# Shaping a minibinder against a bacterial amidohydrolase

The target, a bacterial amidohydrolase family protein: MNDGHSERQSARGRAEVIGSKDLTVIFHSAQRFISTLVLDGVLERFPKLTGGVIELGAGWVPDTIRRLDHAVDIWSRSEPYLAGFKRKPSEQFQDQLRFTPYPFEDVGQLIRESMPDLYLFSSDYPHAEGGRDPIGRFTRALDGVPATQQAAFFAGNSRTLYPTL

The starting design, a 77-residue minibinder: DDDEEEEEEEEEIEEHIRDWMRRYMRRMRRETERALERSDDEDVRDALLAEFRLFVDTLEKIFEPVRLRPDDDDDDR

Predicted starting complex, target first:
């Protein structure tokens, strides 16, 4: 009932719709932003630029990479600037972008469907009930993933974003 | 001094990203306006505006943090 801050939330007793609907759509804006950034050639032109999508989940990332790689491959004939990419989108992602999965996402599967370097541990996702025991959930999802990739997830992969910690 | 060359490169990248971001935000605003024109449902219009504001408010999370290079010659050692 009392969520602390929203004057609009208290007016009619409406459930906070942004809770559930935001979870299902909030990554769409990030997906579009990153896809546009890549297809406009920004990462290709500036290979030292790094960035990430923090606290918006990562379940959308493997499919997005595949779609972007296909788009560059398919449209290279009609959009010659794409044919000039020296690194395909998946390589640009691996080199320059990092993402934080939610604890309820299967990070082991995300790694198998994409690349291990992409994903960072984060425990600070807001307190939905599905957020309990984040380290244990990720550790179980990483079962069978090589130990070096597990260590990279918990610490090493963040060095792309934060080279001096 | 090598520091001037690195600062010049970083400034060029940041200005390009800032210009790109400005163009991207203008595009998103126009698309939101077009979606509003197609809807006569007040609840849908309110949701479209709230989604746009949420996206604007979370832009730092989308591209945070931006680091231009790993630096293996930093002087804290």
């Amino acid at each position: 009932m009392n969520d602390g801050h929203s004057e609009r939330q208290s007016a009619r007793g409406r459930a906070e719709v942004i809770g559930s609907k935001d979870l299902t759509v909030i990554f769409h804006s990030a997906q579009r932003f990153i896809s546009t950034l890549v297809l406009d050639g920004v990462l290709e032109r500036f290979p030292k630029l790094t960035g990430g999508v923090i606290e918006l989940g990562a379940g959308w990332v493997p499919d997005t990479i595949r779609r972007l790689d296909h788009a560059v491959d398919i449209w290279s004939r009609s959009e010659p600037y794409l044919a000039g990419f020296k690194r395909k989108p998946s390589e640009q992602f691996q080199d320059q972008l990092r993402f934080t999965p939610y604890p309820f996402e299967d990070v082991g599967q995300l790694i198998r469907e994409s690349m291990p370097d992409l994903y960072l541990f984060s425990s600070d996702y807001p307190h939905a009930e599905g957020g309990r025991d984040p380290i244990g959930r990720f550790t179980r999802a990483l079962d069978g993933v090589p130990a070096t990739q597990q260590a990279a997830f918990f610490a090493g992969n963040s060095r792309t974003l934060y080279p001096t910690l | 001094d090598d520091d001037e060359e690195e600062e010049e490169e970083e400034e060029e990248i940041e200005e390009h990203i800032r210009d790109w971001m400005r163009r991207y935000m203008r595009r998103m605003r126009r698309e939101t306006e077009r979606a509003l024109e197609r809807s006569d449902d007040e609840d849908v219009r309110d949701a479209l505006l709230a989604e746009f504001r949420l996206f604007v408010d979370t832009l730092e999370k989308i591209f945070e943090p931006v680091r231009l290079r790993p630096d293996d010659d930093d002087d804290d050692r």

The site combined a helical surface, including target I26, F33 and L37, with a strand running from L49 to V53. Charged residues such as R32, D40 and K48 lay around it. The binder met this site with two helices and a short strand, followed by a loop.

All structures and binding effects described here were computed, not measured in a laboratory. Each step made one or two replacements in the template, the best design up to that point, and was compared with it.

## The second helix and the strand

The first step paired D57->Y with P65->N, and predicted affinity rose. D57, in the binder's second helix, had no steady partner, whereas tyrosine rested against target I26. On the binder's strand, P65 had leaned on target L161 and Y162. Asparagine instead lay along G52 and I54, hydrogen-bonded to Y162 and formed a backbone hydrogen bond with G52.

Proline lacks the backbone NH used in strand pairing, so removing it may have helped, as may covering I26 with a ring. Neither replacement was tried alone, and both entered the template.

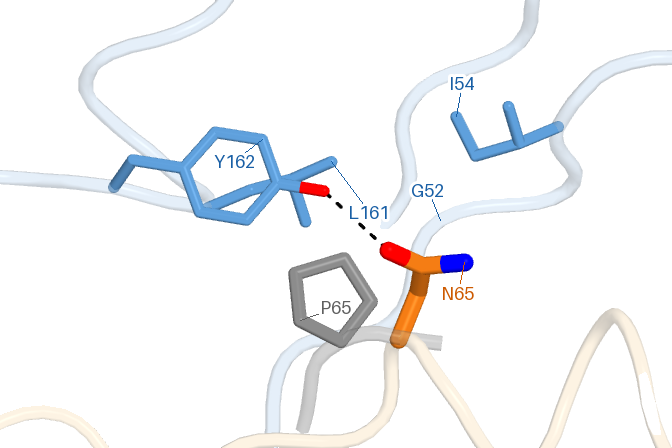
P65->N beside target G52, I54, L161 and Y162, with the old side chain in gray, the new one in orange and target residues in blue. Dashes in these pictures mark polar contacts in a single prediction; a bond that most other predictions lack is treated as absent in the text.

## The edges of the helices

M28->E, in the first helix, left predicted affinity about the same. Methionine had lain against target R32, and glutamate formed a salt bridge with it instead. Exposed charge pairs compete with water, which may explain the even trade. The template kept M28.

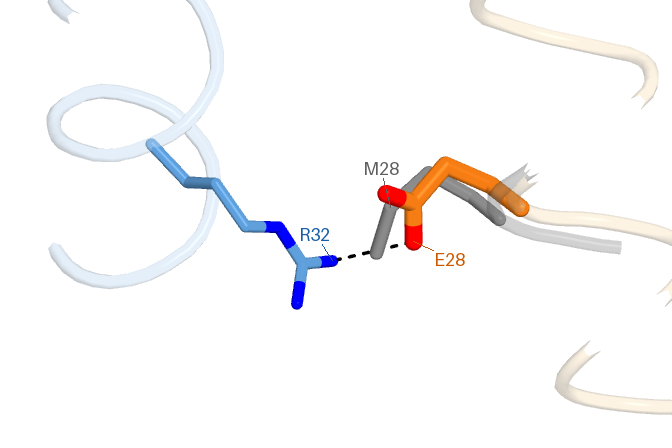
M28->E next to target R32.

With A50->S, in the second helix, the design was expected to bind about as well as before. Alanine had no lasting contact and serine only grazed target A11, so little seemed to be at stake. A50 stayed.

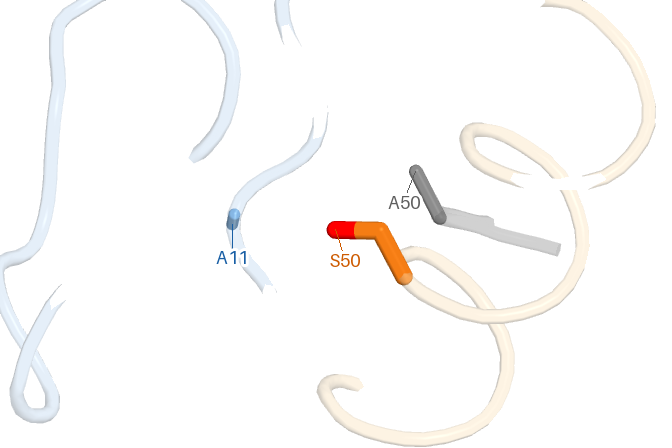
A50->S near target A11.

## The loop beyond the strand

R69->P was predicted to bind far more weakly. In the template, this loop arginine formed a salt bridge with target D95 and hydrogen bonds to the backbones of P47 and D95. It also lay against K48 and T50 and paired its own backbone with that of K48. Proline offers neither the charge nor the hydrogen-bond donors, and the variant could not be placed reliably on the target.

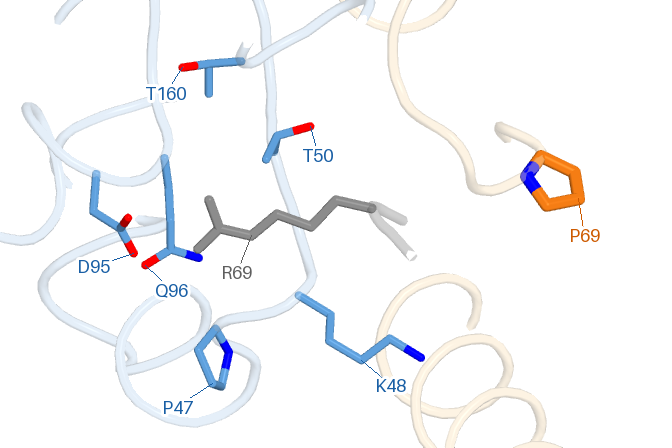
R69->P, with the variant laid onto the earlier design's pose, near target P47, K48, T50 and D95.

Predicted affinity fell sharply with R69->W, and again no dependable complex emerged. Tryptophan has a normal backbone NH and plenty of surface, but no charge to offer target D95. This suggested that the position needed more than backbone pairing and bulk. R69 remained.

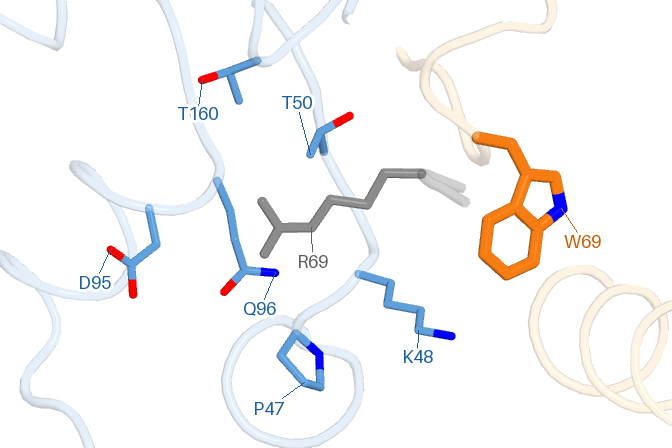
R69->W among target P47, K48, T50 and D95.

The combination of R67->M and L68->E was expected to be a much weaker binder and was dropped. R67 had made a backbone hydrogen bond with target T50 and touched Y162, while L68 sat against target K48 and L49. The variant's position was too uncertain to show new contacts, and this step alone could not apportion the loss.

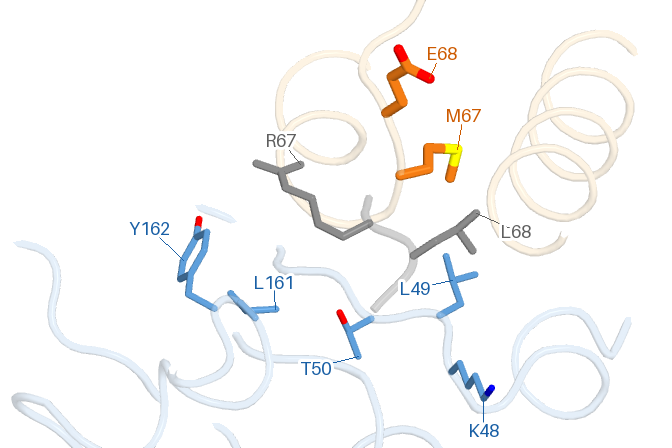
R67->M and L68->E beside target K48, L49, T50 and Y162.

R69->K lowered predicted affinity, though less drastically than proline or tryptophan had. Lysine preserved the backbone pairing with target K48 and the contact with K48 and T50. It lost the salt bridge to D95 and the hydrogen bonds to the P47 and D95 backbones. Arginine's broad guanidinium group can engage several acceptors at once, which probably explains why a positive charge alone fell short. The template kept arginine.

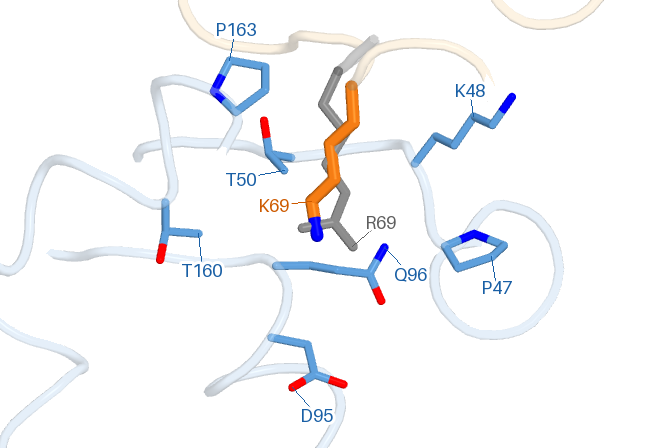
R69->K near target P47, K48, T50 and D95.

On its own, R67->M was predicted to bind more weakly and was set aside. Methionine only brushed target K48 and T50, without arginine's backbone bond to T50 or its contact with Y162. Binder D71 also lost a salt bridge to K48. Methionine can make the same backbone bonds as arginine, so the loop had probably settled differently. The decline was milder than with the earlier pair, implying that L68->E had added to that loss.

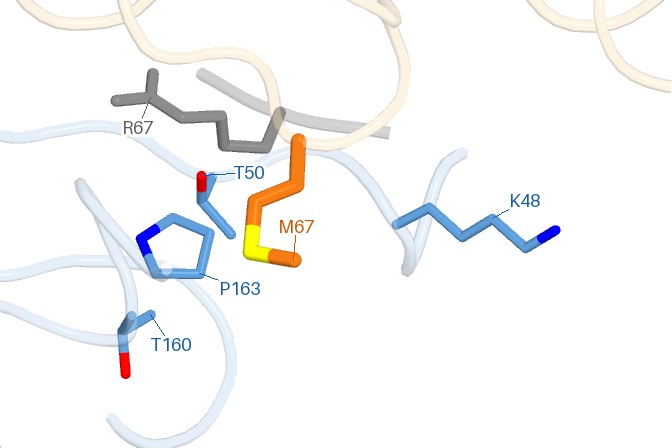
R67->M, with the old binder laid onto the new pose, near target K48 and T50.

## Along the helices, strand and loop

Predicted affinity fell when E9->D was combined with N65->R, so neither was kept. E9, in the first helix, had been just within reach of target K48, and the shorter aspartate had no steady contact. Arginine at 65 stayed against target G52 and I54 and still hydrogen-bonded to Y162, but the backbone bond to G52 disappeared. Looser strand pairing was a plausible cause, although the two replacements were not separated.

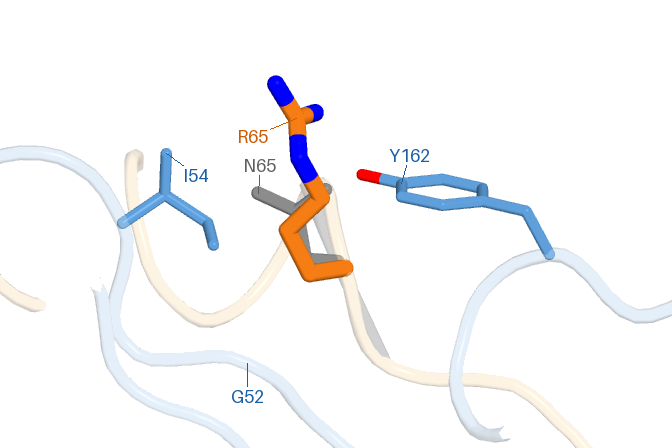
N65->R beside target G52, I54 and Y162.

E6->V made no appreciable difference to predicted affinity. This glutamate in the first helix had only skimmed target K48, and valine found no regular partner. The contact was apparently dispensable, and the template was unchanged.

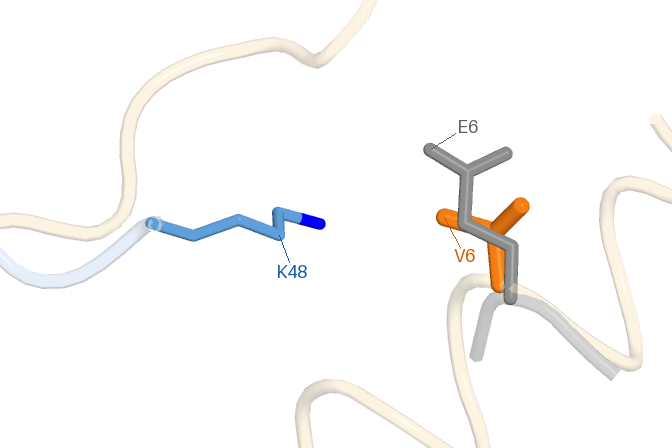
E6->V near target K48.

Together, M28->N and T58->Q gave a design expected to be a weaker binder. Asparagine swapped methionine's packing against target R32 for a hydrogen bond. In the second helix, T58 had nestled against target S29 and A30. Glutamine touched I26, S29 and L56 and made hydrogen bonds to S29 and the I26 backbone. The contacts did not explain the decline, though burying polar groups can cost more than their new bonds repay. Both replacements were discarded.

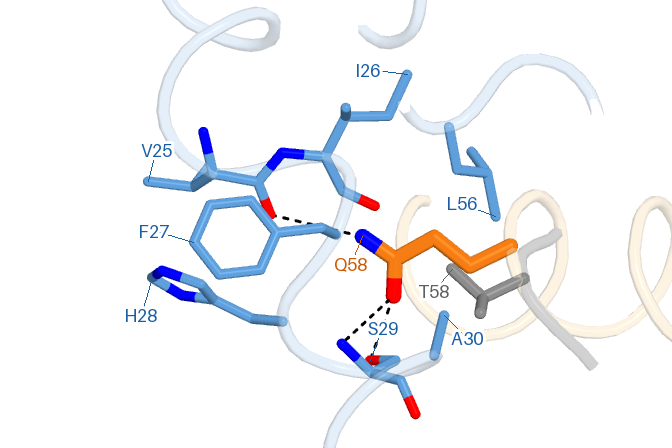
T58->Q among target I26, S29, A30 and L56.

L68->D was predicted to bind much more weakly. The loop leucine had covered target K48 and L49, while the aspartate variant had no trustworthy placement. As with the earlier pair containing glutamate here, an acid seemed a poor substitute for nonpolar contact, even beside a lysine. L68 stayed.

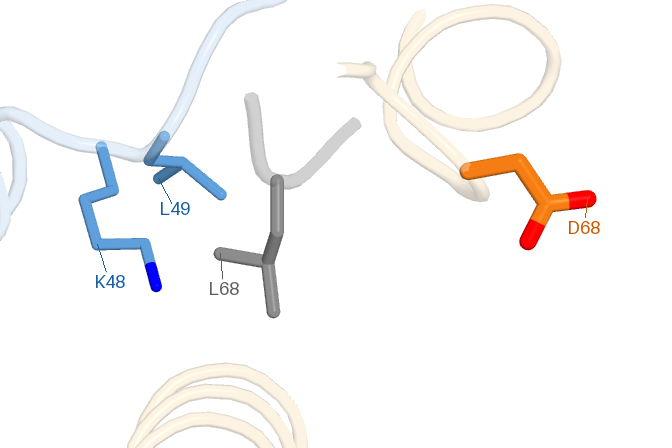
L68->D, with the variant laid onto the earlier design's pose, beside target K48 and L49.

## The surface around target F33 and L37

W20->Y, in the first helix, raised predicted affinity. Tryptophan had lain against target F33, T36, L37, D40 and V42, with a hydrogen bond to D40. Tyrosine retained most of that packing and the D40 bond, and added hydrogen bonds to the backbones of T36 and L37. Binder Y24 lost its bond to the F33 backbone. A ring tipped with a hydroxyl seemed to suit this partly nonpolar, partly polar spot, and Y20 joined the template.

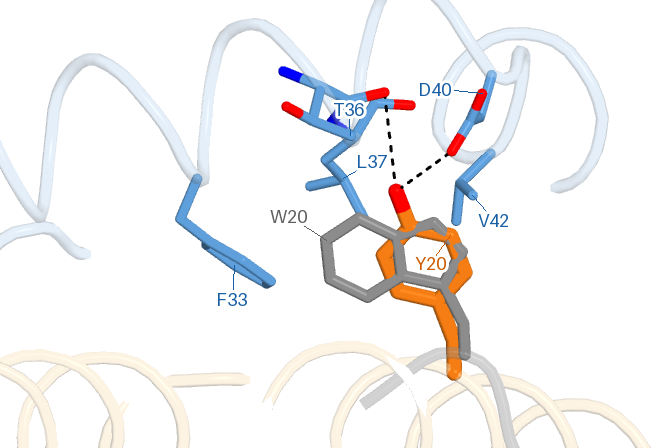
W20->Y among target F33, T36, L37, D40 and V42.

With E64->F, on the strand, the design was predicted to bind more tightly and became the new template. Glutamate had made no steady contact, but phenylalanine settled among target F33, L37, L49 and G51, the pocket occupied by binder F63 in the starting design. Seating an aromatic ring there from this position probably drove the gain.

The pose shifted too, and the strand appeared to slide along the target. Binder N65 now paired with target T50 instead of G52, while F63 paired with G52. R67 took over the contacts with P47, K48, T50 and D95 that R69 had held.

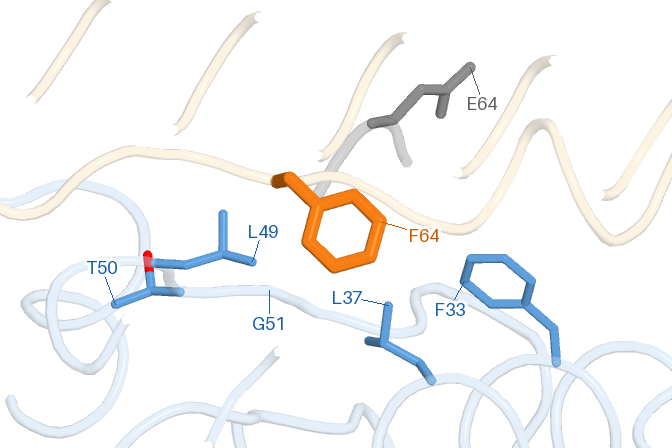
E64->F, with the old binder laid onto the new pose, among target F33, L37, L49 and G51.

Predicted affinity fell steeply with F64->I. Of the pocket residues that phenylalanine had reached, isoleucine touched only target F33. Binder L59 also lost contact with F33, and N65 and R67 lost hydrogen bonds to target T50 and P47, respectively. A smaller, branched side chain apparently could not fill the pocket or steady its neighbors, so F64 was retained.

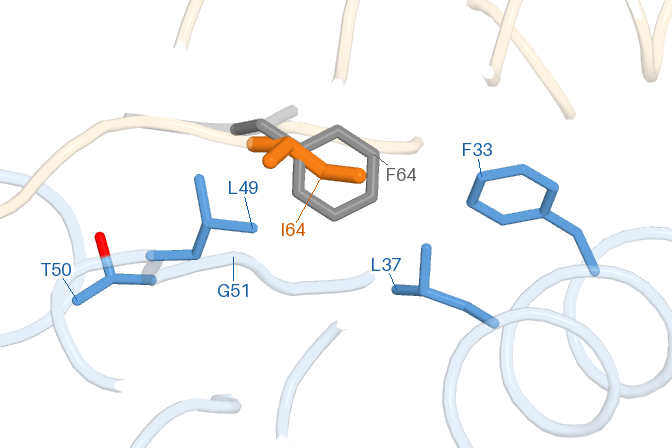
F64->I near target F33, L37, L49 and G51.

## The surface around target F46 and K48

H16->V with R67->E was expected to be a weaker binder, and neither was adopted. In the first helix, valine touched target F46 just as histidine had. Glutamate at 67 kept the backbone bond to target K48 and contact with T50, but lost the D95 salt bridge and the hydrogen bonds to the P47 and D95 backbones. Reversing the charge near D95 was the likelier cause, though valine's share remained unknown.

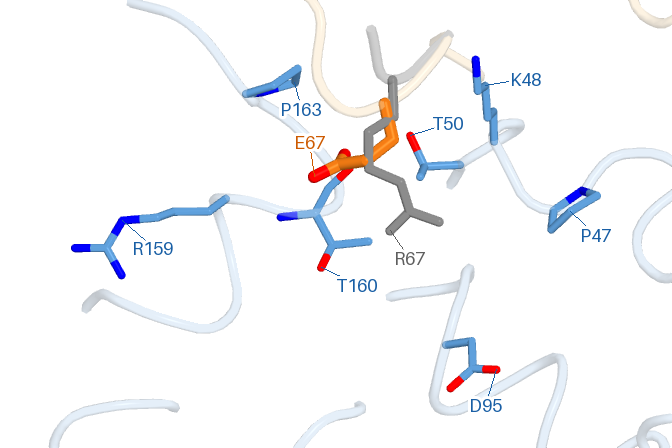
R67->E near target P47, K48, T50 and D95.

## The complete interface

The best design overall carried W20->Y, D57->Y, E64->F and P65->N. It was predicted to bind far more tightly than the starting design, with a confidently modelled interface.

Its sequence: DDDEEEEEEEEEIEEHIRDYMRRYMRRMRRETERALERSDDEDVRDALLAEFRLFVYTLEKIFFNVRLRPDDDDDDR

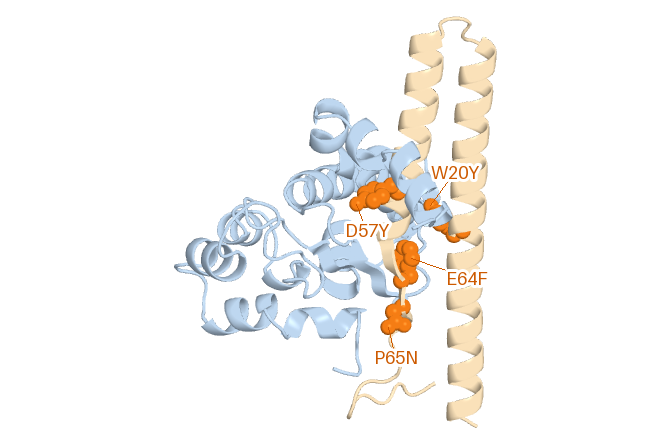
The final complex, with the target in pale blue, the binder in pale orange and the side chains that differ from the start as orange spheres.

The predictions favored aromatic side chains around target F33 and L37: phenylalanine at binder position 64 to fill the pocket, and tyrosine at 20 to combine packing with hydrogen bonds. Binder I13, I17, M21, Y24, L59 and I62 supplied further nonpolar contact, though none was varied. Y57 against target I26 and N65 along the target strand were favored as a pair.

They also favored backbone pairing with the target strand and an arginine reaching target D95 and the P47 backbone, supplied by position 69 before the pose shifted and by 67 afterward. The changes to avoid were replacing that arginine, even with lysine, shrinking F64 to isoleucine and, at least in the earlier pose, putting an acid in place of L68. The single replacements at peripheral positions 6, 28 and 50 left predicted affinity essentially unchanged.